# Edits to an antibody Fv modelled against an EthD domain-containing protein

Target, an EthD domain-containing protein from Alphaproteobacteria: MAHATLIVTCSGGTYFDRDHYVDVHLPLALACWQRHGLESASAYFPRDADATDVSVGIYRFRDEDALHAALASAETEAVMADVPRFTDATVSRIVGTPL

Starting Fv: VH: QVQLKESGPGLVAPSQSLSITCTVSGFSLSLYEVSWIRQPPGKGLEWLGVILVDDKKRYNSAFLSRLSISKDNSKSQVFLKMNSLQTDDTAIYYCVREKHLRFDVWGAGTTVTVSS VL: DVLMTQTPLSLPVSLGDQASISCRSSQSLLLLDIYNYLEWYLQKPGQSPQLLIYKATNRFSGVPDRFSGSGSGTDFTLKINRVEAEDLGLYYCFQLLHRTWTFGGGTKLEIK

Co-folded model of the target and the binder:
């Protein structure tokens, strides 16, 4: 059974509230998706001044079926409703499997 | 039972400030956000801003320099203040309850007329 | 700011007709391929607006099933299967993704 990781990258936009993302959004995602196999959620922010204020969110799930169930769940409504609270950036995602 | 009620000055002279109080009942401001929306006569709806449960605010970019939203959870009140009123600020002003981006309960609105 | 364009501006109908209102956004309202930040509101004559549809397609509690929302990204439609007298008024689409949240210009549903 291979773990699945949702990698969410935010780029551009006019604002990104890092404190809200770390202190509110990630705990919200854990509370909503833990029942769907979310094991951890963490954030990374660029250190270099020439990077746009891009964030990377790392969401580790038990397996790929768990990730798909989480994204399709009713609980996802609360997670997505929180996004405009901290950013208007372009959001992209990658689903990855660690070796 | 869930209600929002706006109370404002009615008539205001140009260049003056507007203050509107939204008194809420049947829900807690610690659990729901409140947005302010206005509707000029014969025109559409315009979102002005929101105050979040943690007191953070987001404002319509056109109003950043003259709009302030605040609240007092213990009094169940949300406050709108707008400076430097002009005649095109004449509108019905609504306070609106919000959770998860849904504006589910609206006040009846209060009409503000800006005229000399 | 995101421009929300509604068509038509005025929609005269007979009771029992099907009605269709279009909303187009100048920027995509779809995030992560799973969430459209688009809502529909009805303002009946002399009343405050009321929520009909959220997430582009979900009926809000108590909204009759003759109302349906469809579309994704930049193009959205509200349909009323069989118009009733209580459905008359102003319809607004509303985006809640981009910084300044913006309403469409409105569509007046009225009896011909």
């Amino acid at each position: 059974m291979a773990h699945a990781t949702l990698i969410v990258t935010c780029s551009g936009g006019t604002y990104f509230d890092r404190d809200h993302y770390v202190d509110v959004h990630l705990p919200l995602a854990l509370a909503c998706w833990q029942r769907h196999g979310l094991e951890s959620a963490s954030a990374y922010f660029p250190r270099d001044a020439d990077a746009t204020d891009v964030s990377v969110g790392i969401y580790r799930f038990r397996d790929e079926d768990a990730l798909h169930a989480a994204l399709a769940s009713a609980e996802t409504e609360a997670v997505m409703a929180d996004v405009p609270r901290f950013t208007d950036a372009t959001v992209s995602r990658i689903v990855g499997t660690p070796l | 039972q869930v209600q929002l009620k706006e109370s404002g000055p009615g008539l205001v002279a140009p260049s003056q400030s507007l203050s509107i109080t939204c008194t809420v009942s049947g829900f807690s401001l610690s659990l729901y956000e409140v947005s302010w929306i206005r509707q000029p006569p014969g025109k559409g709806l315009e979102w002005l801003g929101v105050i979040l449960v943690d007191d953070k605010k987001r404002y319509n970019s056109a109003f950043l320099s003259r709009l302030s939203i605040s609240k007092d959870n213990s009094k169940s009140q949300v406050f709108l203040k707008m400076n430097s009123l002009q005649t095109d600020d004449t509108a019905i002003y609504y306070c609106v309850r919000e959770k998860h981006l849904r504006f589910d309960v609206w006040g009846a609105g209060t009409t503000v007329t800006v005229s000399s | 700011d995101v421009l929300m364009t509604q068509t038509p501006l005025s929609l005269p109908v007979s009771l029992g007709d099907q009605a269709s209102i279009s909303c187009r956004s100048s920027q995509s309202l779809l995030l992560l391929d799973i969430y459209n930040y688009l809502e529909w509101y009805l303002q009946k004559p002399g009343q405050s607006p009321q929520l009909l549809i959220y997430k582009a397609t979900n009926r809000f509690s108590g909204v009759p099933d003759r109302f349906s929302g469809s579309g994704s990204g930049t193009d959205f439609t509200l349909k009323i299967n069989r118009v009733e007298a209580e459905d008359l008024g102003l319809y607004y689409c509303f985006q809640l993704l981009h910084r300044t949240w913006t309403f469409g210009g409105g569509t007046k549903l009225e009896i011909k």

The site centres on a helical stretch of the target from Glu77 to Arg85, flanked by a strand carrying Val91 and Arg93 and by loops carrying Tyr15, Asp17 and Asp88. Binder residues are prefixed HC (heavy chain) or LC (light chain) and numbered sequentially along each chain, without an antibody numbering scheme. Residues with no prefix belong to the target.

All structures and effects on binding are computed, reflecting how a structure prediction model judges the interface, and none is measured. Each mutant is made from and compared with the incumbent, the best design up to that point.

## LC Y35V/Y54K

In this model, LC Y35V/Y54K appears to leave the binder far worse at binding the target. LC Tyr35, in CDR-L1, lies against Glu77 and Met80, while the framework residue LC Tyr54 only grazes Glu77. The mutant cannot be placed reliably on the target. Valine may be too short to cover the helix, but the two edits cannot be separated, and both are dropped.

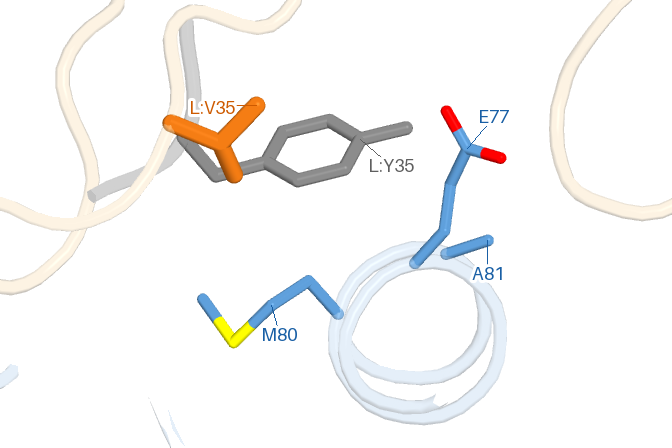
LC Y35V near Glu77, Met80 and Ala81, with the mutant laid onto the earlier design's pose, the old side chain gray, the new one orange and target residues blue. In every panel, a dashed line is a polar contact in that particular model; the text goes by what most predictions agree on, which may be fewer bonds.

## HC E33N with LC Y37F

The HC E33N, LC Y37F mutant's predicted engagement with the target likely fades sharply. In the incumbent, HC Glu33 of CDR-H1 forms a salt bridge with Arg85, and LC Tyr37 of CDR-L1 hydrogen-bonds to the Met80 backbone while resting on Met80 and Pro84. Asparagine lacks the charge and phenylalanine the hydroxyl, so either loss could explain why no dependable pose emerges. Neither edit is kept.

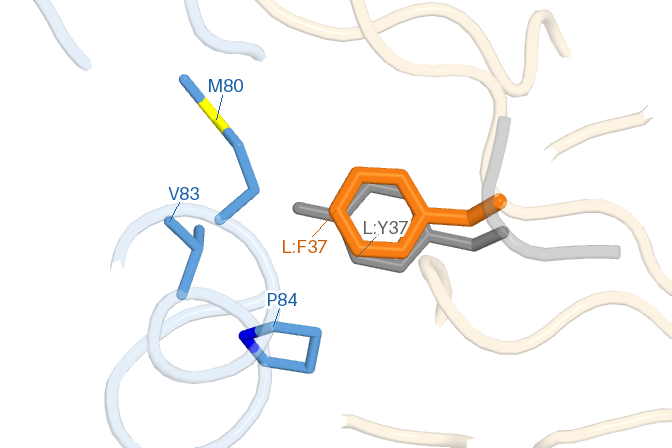
LC Y37F beside Met80, Val83 and Pro84.

## HC V53T/H100M

One would expect the HC V53T/H100M mutant to bind more tightly than the incumbent. In CDR-H3, HC His100 covers Ala78 and Ala81, and methionine extends that coverage to Glu77. A flexible, nonpolar chain plausibly suits the flat patch formed by these alanines. HC position 53, in CDR-H2, makes no lasting contact as either valine or threonine, though an indirect contribution remains possible. Both edits enter the new incumbent.

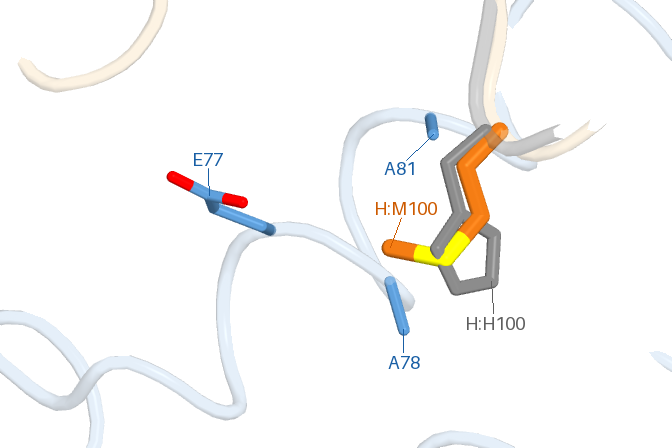
HC H100M beside Glu77, Ala78 and Ala81.

## LC L31Y/K55Y

Carrying LC L31Y/K55Y, the binder is predicted to bind far worse than the incumbent. LC Tyr31 in CDR-L1 meets Met80, Val83 and Val91, as leucine does, and LC Tyr55 in CDR-L2 meets Glu77, as lysine does. Nearby, LC Ile34 leaves Met80 and LC Tyr35 reaches Thr76. Crowding by a ring or the loss of positive charge near Glu77 may be responsible, but the contacts do not settle which. The pair is discarded.

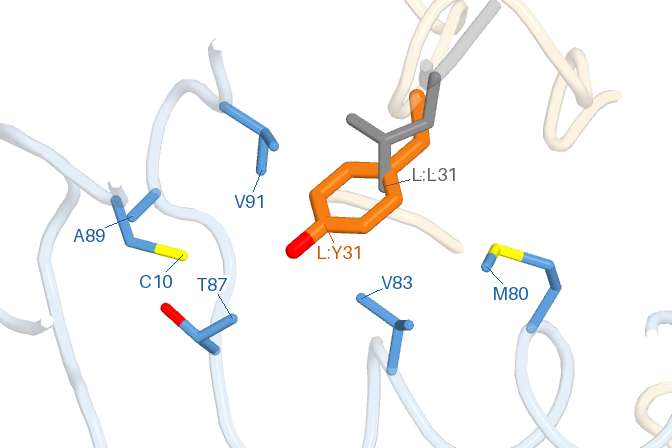
LC L31Y among Cys10, Met80, Val83, Thr87, Ala89 and Val91.

## LC Y37K

The LC Y37K mutant's predicted affinity probably sinks far below the incumbent's. The model finds no trustworthy pose once the tyrosine that touches Met80 and Pro84 is gone. Lysine can donate a hydrogen bond, but it offers no flat ring and would bring a charge onto a nonpolar surface. Since this edit stands alone, it points directly to the importance of LC Tyr37, which stays.

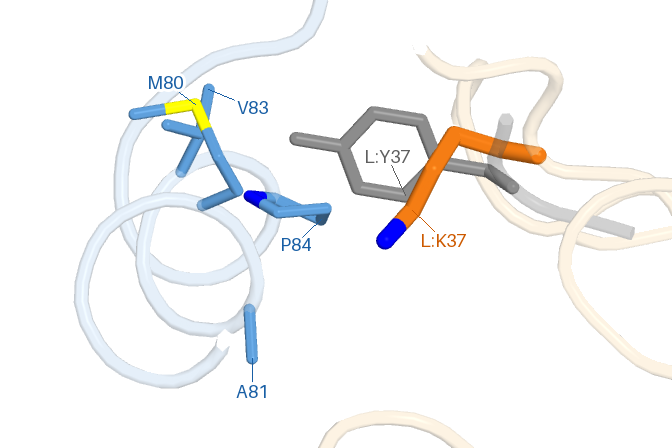
LC Y37K beside Met80, Ala81, Val83 and Pro84.

## LC R99T

In this model, LC R99T appears to leave the binder no better or worse at binding the target. LC Arg99, in CDR-L3, rests on Thr14 in the incumbent, whereas threonine only brushes Tyr15 and Asp88. The long, charged side chain therefore seems to add little in this background. With no gain from the edit, the incumbent is unchanged.

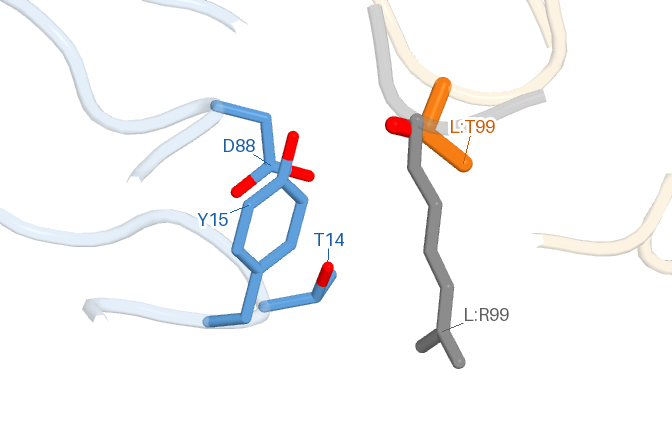
LC R99T near Thr14, Tyr15 and Asp88.

## LC Y37R/Y54K

The LC Y37R/Y54K mutant's modelled engagement with the target likely weakens greatly. No reliable pose remains in which to trace replacements for the LC Tyr37 contacts with Met80 and Pro84, or for the glancing LC Tyr54 contact with Glu77. Arginine may suit the nonpolar patch as poorly as lysine, although LC Y54K could also contribute. Both edits are set aside.

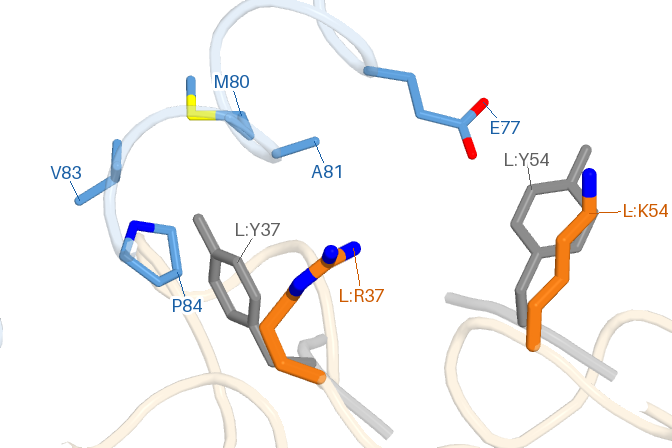
LC Y37R/Y54K near Glu77, Met80, Ala81, Val83 and Pro84.

## LC H98K

One would expect the LC H98K mutant to hold the target more tightly than the incumbent does. LC His98, in CDR-L3, has no persistent contact, but lysine just reaches Asp88 and Thr90. The neighbouring LC Arg99 also gains a hydrogen bond from its backbone to Asp88. A long, positive side chain may help draw the loop toward this acidic residue. The mutant becomes the incumbent.

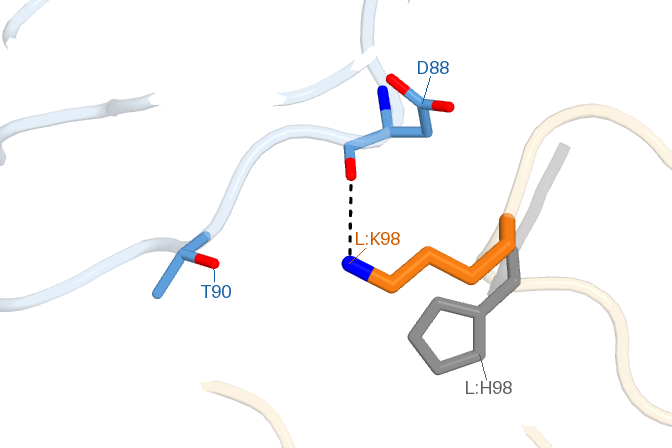
LC H98K beside Asp88 and Thr90.

## HC E33D with LC L96I

Carrying HC E33D and LC L96I, the binder is predicted to bind better than the incumbent. The shorter HC Asp33 keeps the salt bridge to Arg85, and LC Ile96 in CDR-L3 skims Pro84 just as leucine does. HC Thr53 now hydrogen-bonds to Arg85, HC Lys56 settles against Asp17 and LC Lys98 against Asp88, while LC Lys55 leaves Glu77. The shorter acid may seat Arg85 more favourably, but neither edit is tested alone. Both are carried forward.

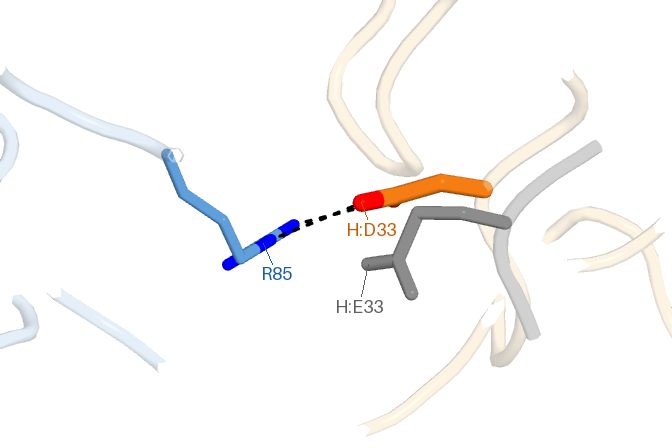
HC E33D beside Arg85.

## HC K56R with LC Y35F

With HC K56R and LC Y35F, computed affinity probably falls well below the incumbent's. In CDR-H2, HC Arg56 preserves the lysine's salt bridge to Asp17 and adds a hydrogen bond to His20. LC Phe35 keeps Glu77 and Met80 and also touches Thr76. However, HC Arg58 leaves Tyr15, and LC Tyr37 loses both its Met80 hydrogen bond and its Pro84 contact. These losses may outweigh the additions, and the pair is not retained.

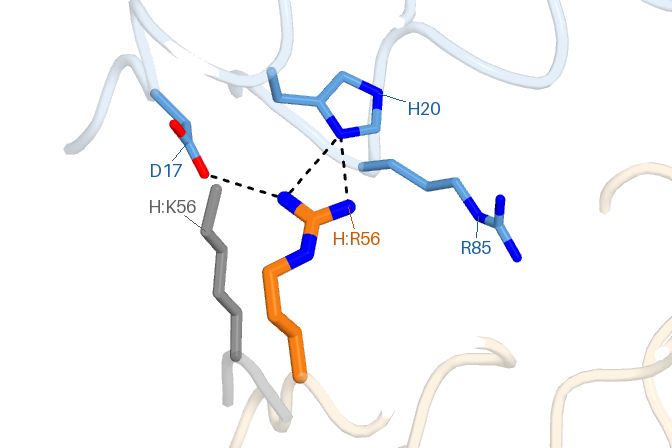
HC K56R near Asp17, His20 and Arg85.

## HC R58W with LC K98H

In this model, HC R58W with LC K98H appears to leave the binder much worse at binding the target. HC Arg58, in CDR-H2, lies on Tyr15, pairs with Asp17 and hydrogen-bonds to the Arg85 backbone, whereas tryptophan only leans on Arg85. Restoring LC His98 gives up the lysine's contacts with Asp88. HC Thr53 also releases Arg85, and LC Tyr37 leaves Pro84. Undoing a helpful edit presumably explains part of the decline, so the tryptophan's share is uncertain. Neither edit is adopted.

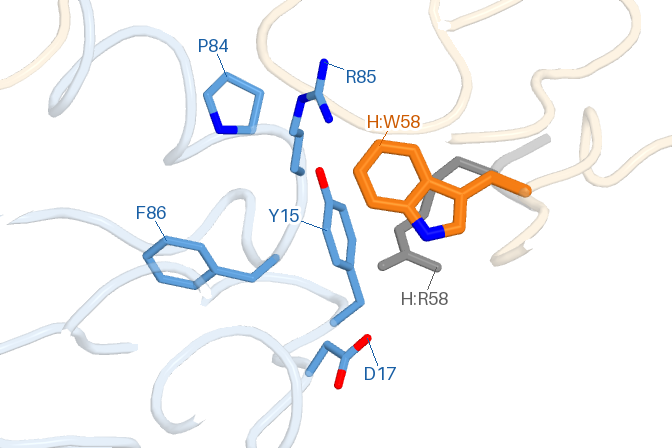
HC R58W among Tyr15, Asp17, Pro84, Arg85 and Phe86.

## HC R102G

The HC R102G mutant's predicted engagement with the target likely drops steeply. Glycine removes the salt bridge between HC Arg102, in CDR-H3, and Glu77. HC Met100 also loses Glu77, and HC Leu101 comes away from Ala81 and Pro84, suggesting that the loop loosens without its anchor. A new hydrogen bond from LC Asn58 to Glu77 does not compensate, and the arginine stays.

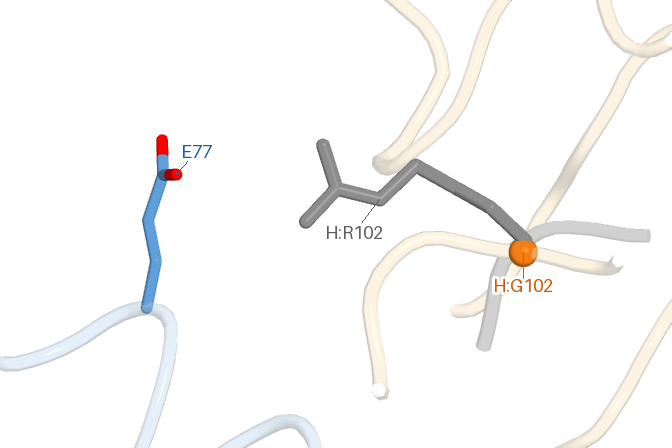
HC R102G near Glu77.

## LC Y35F

One would expect the LC Y35F mutant to bind far more weakly than the incumbent. The ring still touches Glu77 and Met80 and again reaches Thr76, but LC Tyr37 again loses its Met80 hydrogen bond and its Pro84 contact. This edit alone thus suffices for a decline like that seen alongside HC K56R. The LC Tyr35 hydroxyl has no evident hydrogen bond to the target, so it may act by positioning CDR-L1. The tyrosine is retained.

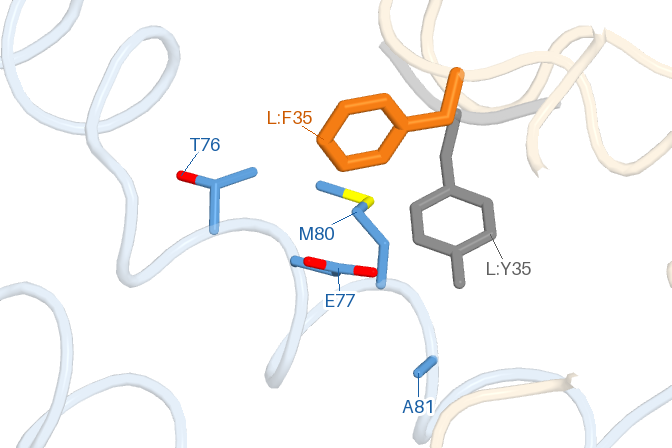
LC Y35F beside Thr76, Glu77, Met80 and Ala81.

## HC R102D

Carrying HC R102D, the binder is computed to bind much worse than the incumbent. Aspartate makes no stable contact in place of the Glu77 salt bridge, and the LC Arg99 backbone loses its bond to Asp88. LC Lys55 and LC Asn58 engage Glu77 without rescuing the mutant. Repulsion may contribute, but the glycine result suggests that losing the arginine is enough. The edit is dropped.

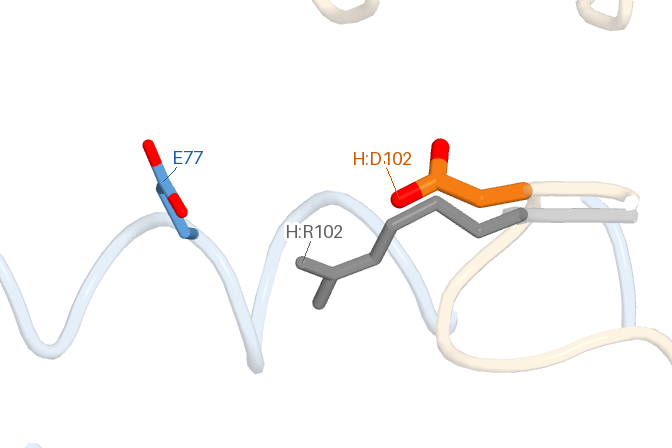
HC R102D near Glu77.

## HC R58L

The HC R58L mutant's predicted affinity probably stays level with the incumbent's. Leucine keeps the contact with Tyr15 but gives up the Asp17 salt bridge and the hydrogen bond to the Arg85 backbone, while LC Lys55 returns to Glu77. The arginine's polar contacts thus seem dispensable, perhaps because HC Lys56 already pairs with Asp17. The incumbent stands.

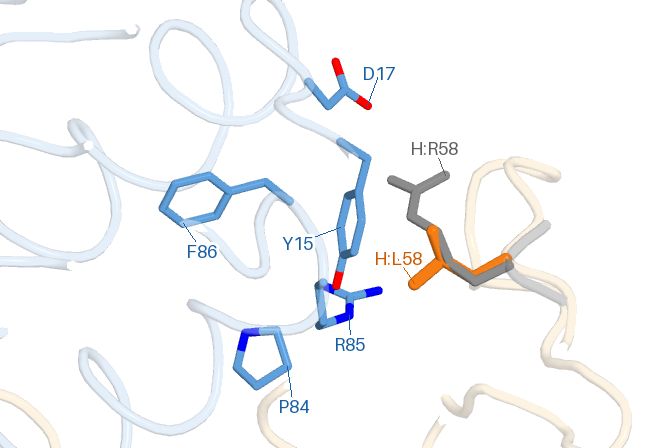
HC R58L among Tyr15, Asp17, Pro84, Arg85 and Phe86.

## HC D33Y

In this model, HC D33Y appears to leave the binder worse at binding the target. Tyrosine lies against Arg85 but cannot form the aspartate's salt bridge. HC Thr53 loses its hydrogen bond to Arg85, and LC Lys98 no longer rests on Asp88. New salt bridges from HC Glu98 to Arg85 and from LC Lys55 to Glu77 may cushion the loss, but HC Asp33 is kept.

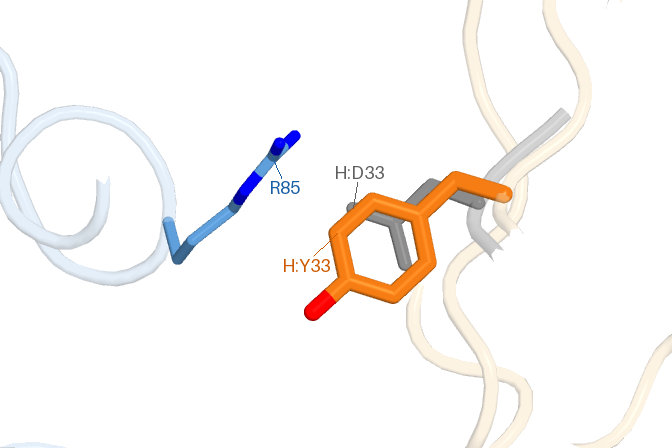
HC D33Y beside Arg85.

## HC R58Y with LC R99Y

The HC R58Y, LC R99Y mutant's modelled engagement with the target likely fades markedly. HC Tyr58 keeps Tyr15 and the Arg85 backbone bond but loses Asp17. LC Tyr99 lies on Tyr15 and Pro84, giving up the arginine's hydrogen bonds to Thr14 and Asp88, and LC Tyr37 leaves Pro84. Each position has tolerated a smaller residue, so the rings may be crowding this region, though neither can be singled out. Both edits are discarded.

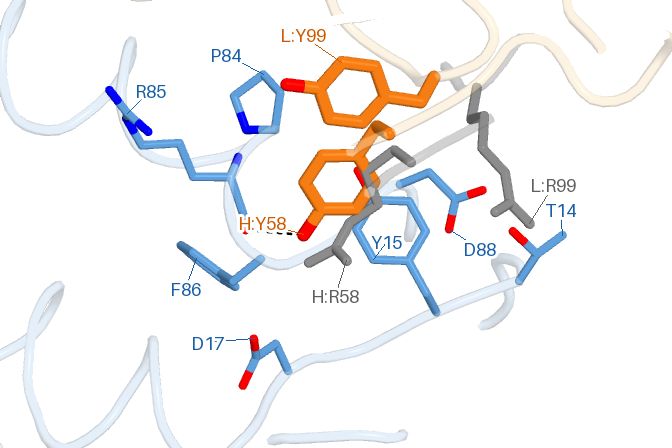
HC R58Y and LC R99Y among Thr14, Tyr15, Asp17, Pro84, Arg85, Phe86 and Asp88.

## The resulting design

The best design overall carries HC E33D/V53T/H100M and LC L96I/H98K. It has a confidently modelled interface and is predicted to bind far better than the starting Fv.

Final Fv: VH: QVQLKESGPGLVAPSQSLSITCTVSGFSLSLYDVSWIRQPPGKGLEWLGVILTDDKKRYNSAFLSRLSISKDNSKSQVFLKMNSLQTDDTAIYYCVREKMLRFDVWGAGTTVTVSS VL: DVLMTQTPLSLPVSLGDQASISCRSSQSLLLLDIYNYLEWYLQKPGQSPQLLIYKATNRFSGVPDRFSGSGSGTDFTLKINRVEAEDLGLYYCFQILKRTWTFGGGTKLEIK

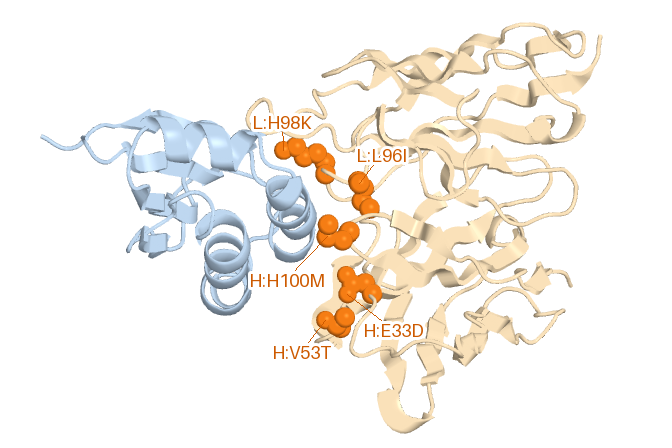
The whole final complex, with the target pale blue, the binder pale orange and the side chains that differ from the start shown as orange spheres.

## What the target asks of a binder

The predictions favor nonpolar and aromatic coverage of the target's helical stretch, with complementary charges around it. LC Leu31, LC Leu32 and LC Ile34 gather around Met80, while HC Met100 and HC Leu101 cover the surface from Ala78 to Pro84. The clearest preferences are for tyrosine at LC 35, where even phenylalanine falls short, and at LC 37, which meets Pro84 and the Met80 backbone.

Among the charges, the model favors arginine at HC 102 for Glu77, an acid at HC 33 for Arg85, and lysine at LC 98 for Asp88. Aspartate at HC 33 and threonine at HC 53 both engage Arg85 in the best design, although each arrives with another edit. HC Lys56 pairs with Asp17, and HC 58 and LC 99 tolerate leucine and threonine, respectively.

The predictions argue against removing the charge at HC 33 or HC 102 and against a basic residue at LC 37. Less certainly, since the evidence comes from paired edits, they disfavor aromatic rings at HC 58, LC 31, LC 55 and LC 99.